# Antibody Fv variants against a thiamine diphosphokinase

The target was thiamine diphosphokinase from Eubacterium: MLSVERAVESGYNEIEIFGGTGGRIDHTVANFQTMLWASKQNVKIKMTDKNHVYFMITNDTLEIKGKDGADLSVFAFGGDAKGVTIKGGKYQAENVTLTMDNPTAVSNSFIGKKVRISVESGSLLVIAAK

The starting antibody Fv, numbered sequentially along each chain, was: VH: EVQLVQSGAEVKKPGSSVKVSCKASGGSFSNALVSWVRQAPGQGLEWMGGILIIFNVTNYAQKFQGRVTITADESTSTAYMELSSLRSEDTAVYYCARIEPSGNEEKVSWGQGTLVTVSS VL: NFMLTQPHSVSESPGKTVTISCTRSSGSIGGYYVYWYQQRPGSAPTTVIYRYTERPSGVPDRFSGSIDSSSNSASLTISGLKTEDEADYYCQSASGSDNSRVFGGGTKLTVL

Predicted starting complex, target first:
Amino acid sequence: MLSVERAVESGYNEIEIFGGTGGRIDHTVANFQTMLWASKQNVKIKMTDKNHVYFMITNDTLEIKGKDGADLSVFAFGGDAKGVTIKGGKYQAENVTLTMDNPTAVSNSFIGKKVRISVESGSLLVIAAK
Amino acid sequence: EVQLVQSGAEVKKPGSSVKVSCKASGGSFSNALVSWVRQAPGQGLEWMGGILIIFNVTNYAQKFQGRVTITADESTSTAYMELSSLRSEDTAVYYCARIEPSGNEEKVSWGQGTLVTVSS
Amino acid sequence: NFMLTQPHSVSESPGKTVTISCTRSSGSIGGYYVYWYQQRPGSAPTTVIYRYTERPSGVPDRFSGSIDSSSNSASLTISGLKTEDEADYYCQSASGSDNSRVFGGGTKLTVL
Repeated sequence: MLSVERAVESGYNEIEIFGGTGGRIDHTVANFQTMLWASKQNVKIKMTDKNHVYFMITNDTLEIKGKDGADLSVFAFGGDAKGVTIKGGKYQAENVTLTMDNPTAVSNSFIGKKVRISVESGSLLVIAAK
Repeated sequence: EVQLVQSGAEVKKPGSSVKVSCKASGGSFSNALVSWVRQAPGQGLEWMGGILIIFNVTNYAQKFQGRVTITADESTSTAYMELSSLRSEDTAVYYCARIEPSGNEEKVSWGQGTLVTVSS
Repeated sequence: NFMLTQPHSVSESPGKTVTISCTRSSGSIGGYYVYWYQQRPGSAPTTVIYRYTERPSGVPDRFSGSIDSSSNSASLTISGLKTEDEADYYCQSASGSDNSRVFGGGTKLTVL
């Protein structure tokens, strides 16, 4: 069983959902909406299933470390995300804007280092493969 | 409409604990964020902590960390707040408040309050 | 840590309009939801605004909420003021830098 190595993340509450996303994609989307709403209530959630780890960050910085070569995807969620910076992955980004209504995702991967993801204004859905 | 009914007033001695209940009727209990808020006599509102029930996630105000425990029982649609090591300055009315997202709206409600008096 | 600063009291005559400010000391006012609560003497609070601008069912449309990013503040505006609006009003928001939610200090509204 593969696992994502974790950096210590202050204030994140870890939950585990039933294995994989395979049964109910509509529940997965609803979970992301709940995570966004919760992040704006200062309830930070790290959600884990069989194959992925999910974070919702709002006006914040996340540091994570995963298995070398594992996929890492970053999406604007709930609106445009401004001042997005990603360092330590295969690809770097500095002070970019990600838009919610244009299906642009910053596709990345772990390269044996911690990845630091930050957003100055807005929210990011971060998905890391295990 | 969600109605929140809290347990009755309590008189406690310093050093003891109190557990206040907040029973919901109506709405979807699991989708709710339940907050606990207190108000000392003549003072403003003070947030103590809350629980997002669907994920069983709790957060507490730093002032109460280590003394407060918030739980929920889905089978009875009841949230609880337990405050330990009571002091005289914990004398207050304790409220539960519930926020439930529902489509493009939120359902919001407050309990009637529970007076907890801490006296020697 | 951050603070939400409200005026201690405001007063206005029936039929007029009052605005109660809620200024956030650090972090963006638009980063986390602002809620407004009304508390009449001897009563539990009620929610009059959620998510910056929205009214719960049963709250009159003369209650409105807004935010202003340039002053980093939220506002509760009550038009057509009635004597029953005399109450304490609290704003609330959260911080992404710690796990706290914070109430403003409260504003006593007097209607005379």

All structures and outcomes here were predicted computationally, and none was tested by experiment.

1. The first candidate changed VH phenylalanine 55 to methionine and VL alanine 94 to serine, and was strongly disfavored by the calculation. In the starting design, which remained the baseline, VH Phe55 lay against target Ile15, Asn31, Thr34 and Ile45, and VL Ala94 against target Asn42. The variant could not be placed reliably. A flexible methionine may have filled that partly hydrophobic patch less well than a ring, but neither substitution was tested alone.

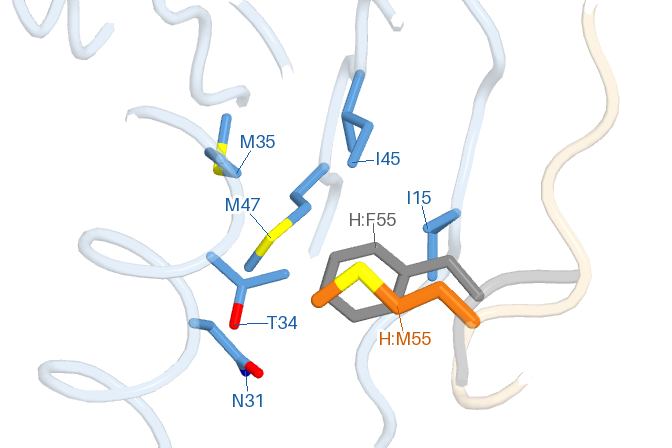
VH phenylalanine 55 to methionine is shown with the old side chain gray, the new one orange, and target residues including Ile15, Thr34 and Ile45 blue. Throughout, dashed lines are the polar contacts of just the one model drawn; the text goes by what most predictions agree on, which may be fewer bonds.

2. Changing VL aspartate 98 to leucine was predicted to be very harmful. The aspartate had only grazed target Asn42, yet with leucine no dependable binding arrangement emerged. So slight a contact did not explain the loss.

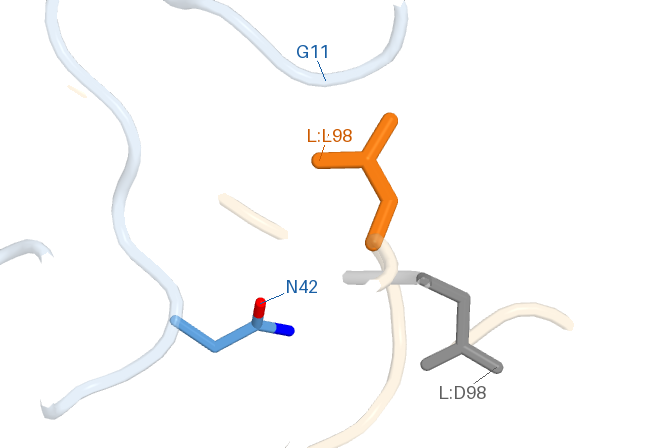
VL aspartate 98 to leucine is overlaid on the earlier pose, near target Gly11 and Asn42.

3. VH leucine 33 to threonine was disfavored. The leucine had rested against target Trp37 and Gln41, whereas the threonine variant's position was uncertain. A shorter, more polar side chain probably covered the tryptophan ring less well.

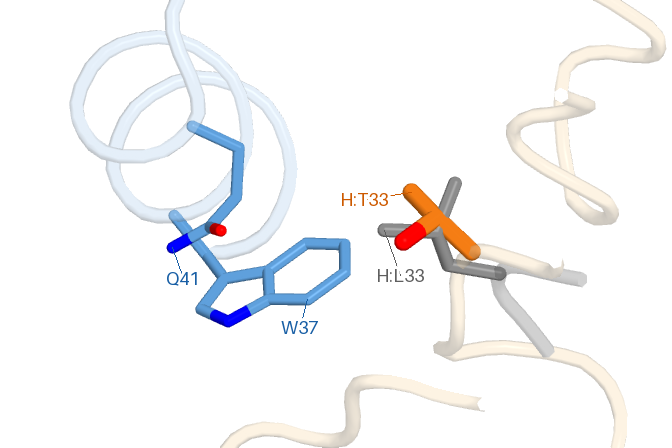
VH leucine 33 to threonine is shown beside target Trp37 and Gln41.

4. Together, VL glycine 31 to arginine and VL tyrosine 32 to histidine were favored, and became the baseline. VL Arg31 lay against target Asn59, which glycine had scarcely reached. VL His32 only brushed target Asn42, giving up the tyrosine's contacts with target Ser39 and Lys40 and its hydrogen bond to the target Thr58 backbone. Elsewhere, VH Leu52 met target Val43 and VH Phe55 met target Leu2. The gains apparently outweighed the losses, though neither substitution could be credited alone.

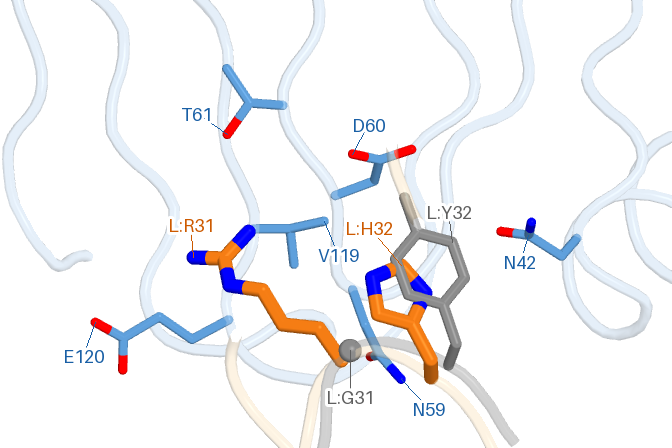
VL glycine 31 to arginine and tyrosine 32 to histidine are shown near target Asn42, Asn59 and Asp60, with the earlier binder overlaid on the candidate's pose.

5. VL serine 97 to glutamate was predicted to be harmless but no help, so the baseline stood. A marginal contact with target Lys44 gave way to equally marginal ones with target Ser10 and Gly11, and VH Phe55 left target Leu2. The added charge seemed to find no partner.

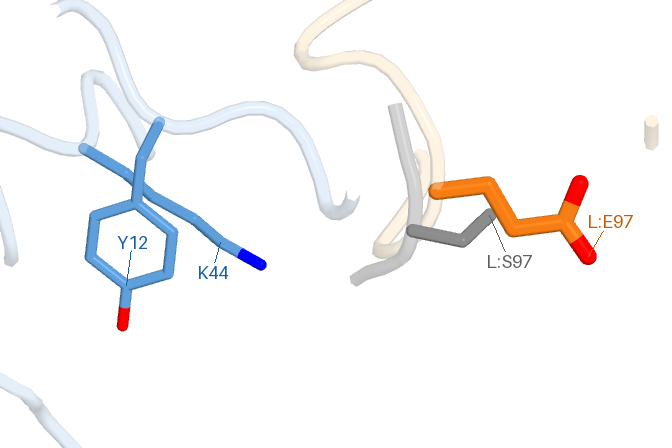
VL serine 97 to glutamate is shown with target Tyr12 and Lys44.

6. The calculation was indifferent to VH valine 57 to isoleucine combined with VL asparagine 99 to glycine. The larger VH Ile57 traded target Val4 for target Asn13, Ile15, Val43 and Ile45. VL position 99 remained peripheral, while the VL Ser95 backbone lost its hydrogen bond to target Asn42. These effects may have cancelled, and neither substitution was kept.

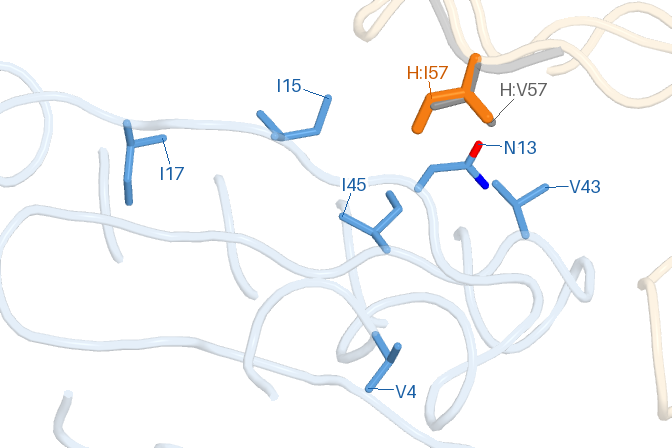
VH valine 57 to isoleucine is shown among target Val4, Asn13, Ile15, Val43 and Ile45.

7. VH threonine 58 to valine with VL glycine 30 to arginine came out neutral and was set aside. VH Val58 hydrogen-bonded to target Arg6 through its backbone, and VH Phe55 gained contact with target Asn31. VL Arg30, like the glycine, only skimmed target Asn59 and Glu120. Added contacts did not guarantee a better prediction.

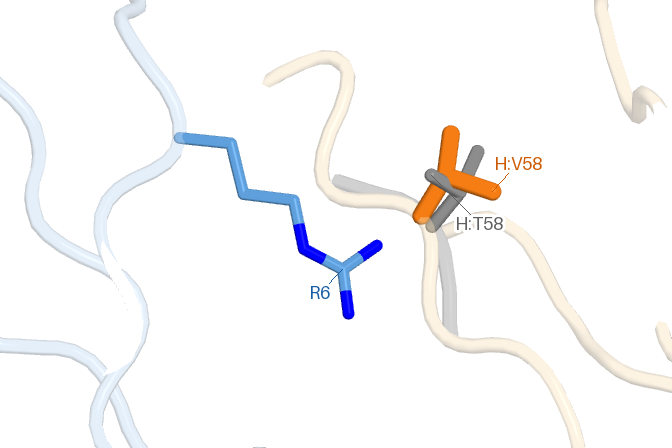
VH threonine 58 to valine is shown beside target Arg6.

8. Pairing VH leucine 52 to phenylalanine with VL serine 100 to arginine made little predicted difference, leaving the baseline unchanged. The ring kept the leucine's contacts with target Trp37 and Val43 and added Thr34 and Ala38. VH Asn31 and VH Glu106 gained contacts with target Trp37, but VH Leu33 lost its own, suggesting that packing was merely redistributed. VL Arg100 found no consistent partner, where serine had grazed target Asn42.

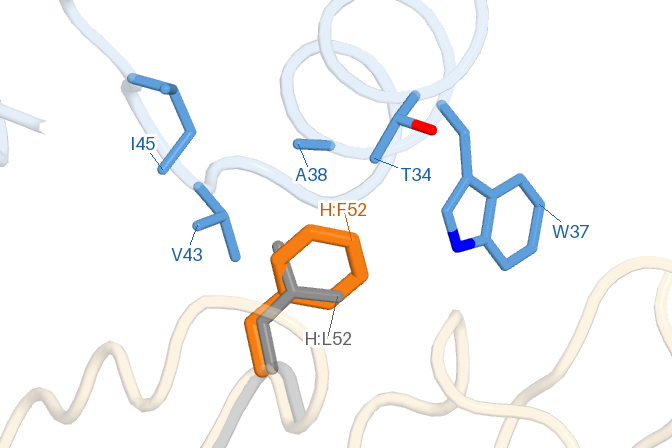
VH leucine 52 to phenylalanine is shown with target Thr34, Trp37, Ala38 and Val43.

9. VH glutamate 106 to aspartate was predicted to be helpful and was carried forward. Both acids hydrogen-bonded to target Trp37 and Gln41, but aspartate also nestled against the tryptophan. New hydrogen bonds joined VH Asn59 to target Asn13 and VL Tyr35 to the backbone of target Lys40, and VL Arg51 settled against that lysine. Shortening the side chain by one methylene may have let the surfaces fit more closely.

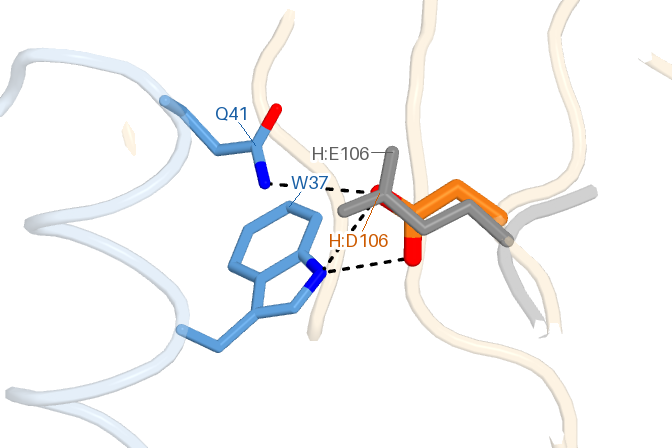
VH glutamate 106 to aspartate is shown with target Trp37 and Gln41.

10. The calculation strongly disfavored VH leucine 33 to threonine together with VH proline 101 to serine. Both original residues had touched target Trp37, with the leucine also reaching target Gln41 and Val43. Their replacements yielded no reliable complex. Two small polar side chains probably left the tryptophan poorly covered, consistent with candidate 3, although serine was not tested separately.

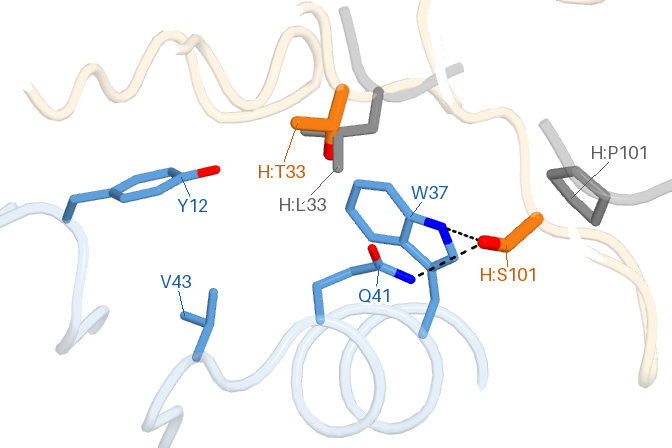
VH leucine 33 to threonine and proline 101 to serine are shown near target Trp37, Gln41 and Val43.

11. VH leucine 52 to phenylalanine with VL tyrosine 33 to phenylalanine was neither favored nor disfavored, and was not retained. VH Phe52 again extended from target Trp37 to Thr34 and Ala38. VL Phe33 kept its contact with target Lys40 and its backbone hydrogen bond to target Asn42, adding packing against target Asn42 and Thr58. Nearby, VL Gly30 and VL Arg31 gained hydrogen bonds, though the arginine stopped resting on target Asn59. Both rings appeared to be tolerated without benefit.

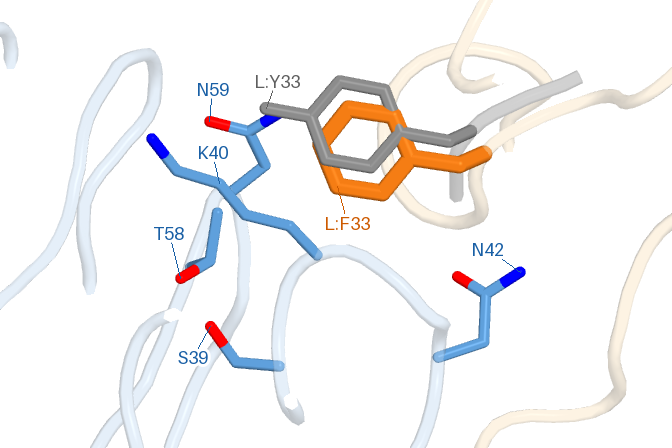
VL tyrosine 33 to phenylalanine is shown near target Lys40, Asn42 and Thr58.

12. Changing VL histidine 32 to tyrosine and VL tyrosine 35 to leucine was favored, and both entered the baseline. Where histidine had hardly reached target Asn42, the restored tyrosine lay against it and hydrogen-bonded to target Asp60. VL Leu35 made no lasting contact, forfeiting hydrogen bonds to target Gln41 and the Lys40 backbone. VH Phe55 exchanged target Met47 for Met35, and VH Val57 left target Ile15. The longer reach of VL Tyr32 was a plausible cause, but the substitutions were not separated.

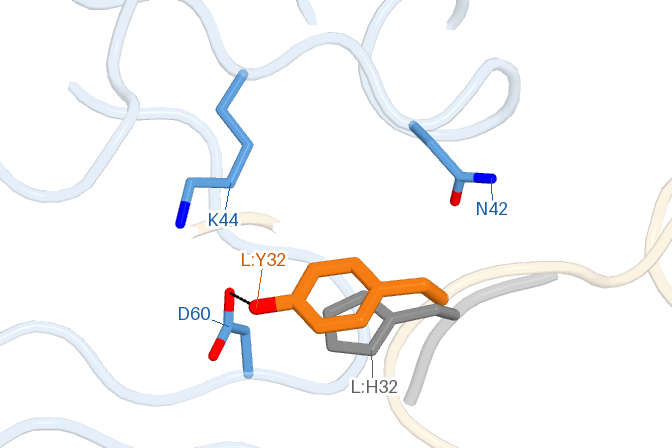
VL histidine 32 to tyrosine is shown with target Asn42, Lys44 and Asp60.

13. VL arginine 51 to phenylalanine was predicted to be severely harmful. Both side chains lay against target Lys40, and phenylalanine removed a close pairing of positive charges. However, VL Tyr33 and VL Arg101 lost hydrogen bonds to target Asn42, and VH Phe55 left target Met35, while VL Ser97 gained a backbone hydrogen bond to target Ser10. The arginine may have supported the wider arrangement despite its charge.

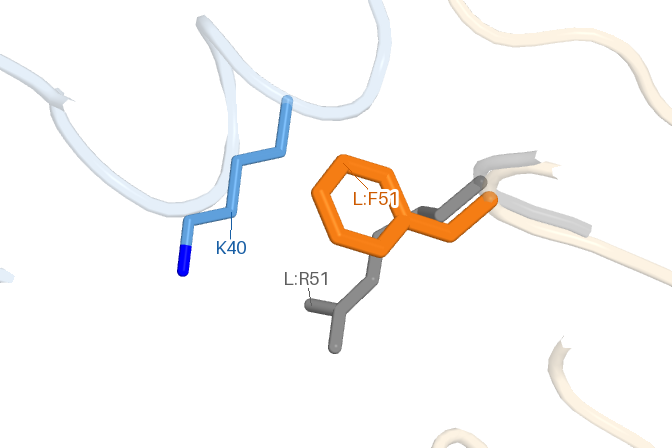
VL arginine 51 to phenylalanine is shown beside target Lys40.

14. Combining VL arginine 31 to proline with VL glycine 96 to aspartate was heavily disfavored. The arginine had formed a salt bridge with target Asp60 and a hydrogen bond to the target Asn59 backbone, whereas proline simply leaned on that asparagine. VL Asp96 lost the glycine's backbone hydrogen bond to target Lys44. Despite gains elsewhere, VH Leu52 and VH Asp106 also lost packing against target Trp37. Either substitution could have been responsible, through lost polar bonds or altered loop shape.

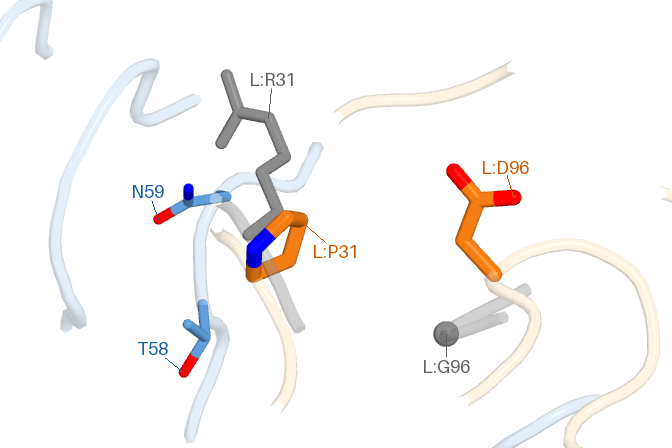
VL arginine 31 to proline and glycine 96 to aspartate are shown with target Thr58 and Asn59, with the earlier binder overlaid on the candidate's pose.

15. On its own, VL tyrosine 33 to phenylalanine was predicted to be harmless, but did not displace the baseline. The ring still touched target Lys40 and Thr58, and now also Asn42, to which the backbone hydrogen bond persisted. The hydroxyl therefore seemed dispensable.

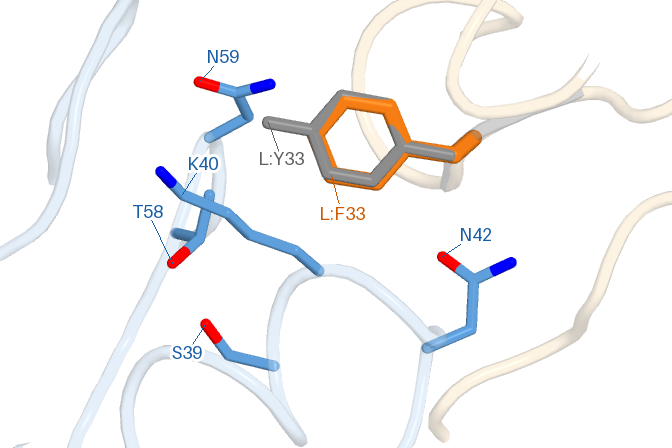
VL tyrosine 33 to phenylalanine is shown among target Ser39, Lys40, Asn42 and Thr58.

The best design overall was candidate 12, which the calculation strongly favored over the start. It carried VH glutamate 106 to aspartate, VL glycine 31 to arginine and VL tyrosine 35 to leucine, with VL position 32 back at its original tyrosine.

Its sequence was: VH: EVQLVQSGAEVKKPGSSVKVSCKASGGSFSNALVSWVRQAPGQGLEWMGGILIIFNVTNYAQKFQGRVTITADESTSTAYMELSSLRSEDTAVYYCARIEPSGNEDKVSWGQGTLVTVSS VL: NFMLTQPHSVSESPGKTVTISCTRSSGSIGRYYVLWYQQRPGSAPTTVIYRYTERPSGVPDRFSGSIDSSSNSASLTISGLKTEDEADYYCQSASGSDNSRVFGGGTKLTVL

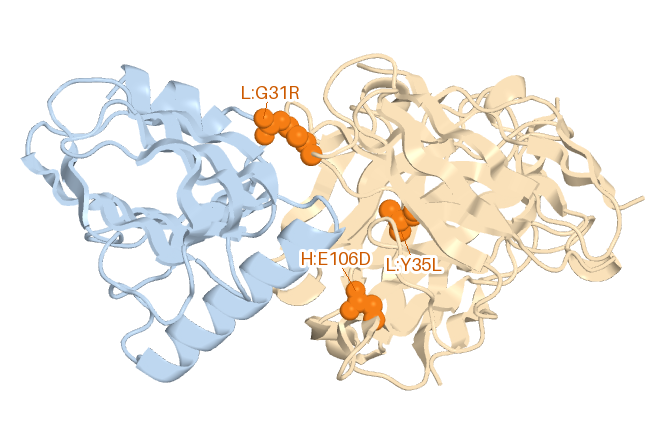
The whole final complex is shown with the target pale blue, the binder pale orange, and side chains that differ from the start as orange spheres.

Against this target, the predictions favored surrounding its Trp37 with nonpolar side chains at VH Leu33, Leu52, Ile99 and Pro101, plus a short acid, VH Asp106, hydrogen-bonded to target Trp37 and Gln41. The aromatic VH Phe55 covered the patch around target Ile15 and Ile45. The preferred VL surface was more polar: VL Arg31 and Tyr32 engaged target Asp60, VL Arg101 bonded to the target Gln41 and Asn42 backbone, and the VL Gly96 backbone bonded to target Lys44. Either tyrosine or phenylalanine suited VL position 33.

The predictions argued against threonine at VH 33, phenylalanine at VL 51 and leucine at VL 98. On evidence from paired substitutions only, they also favored leaving VH Phe55 and Pro101, and VL Arg31, Ala94 and Gly96, in place.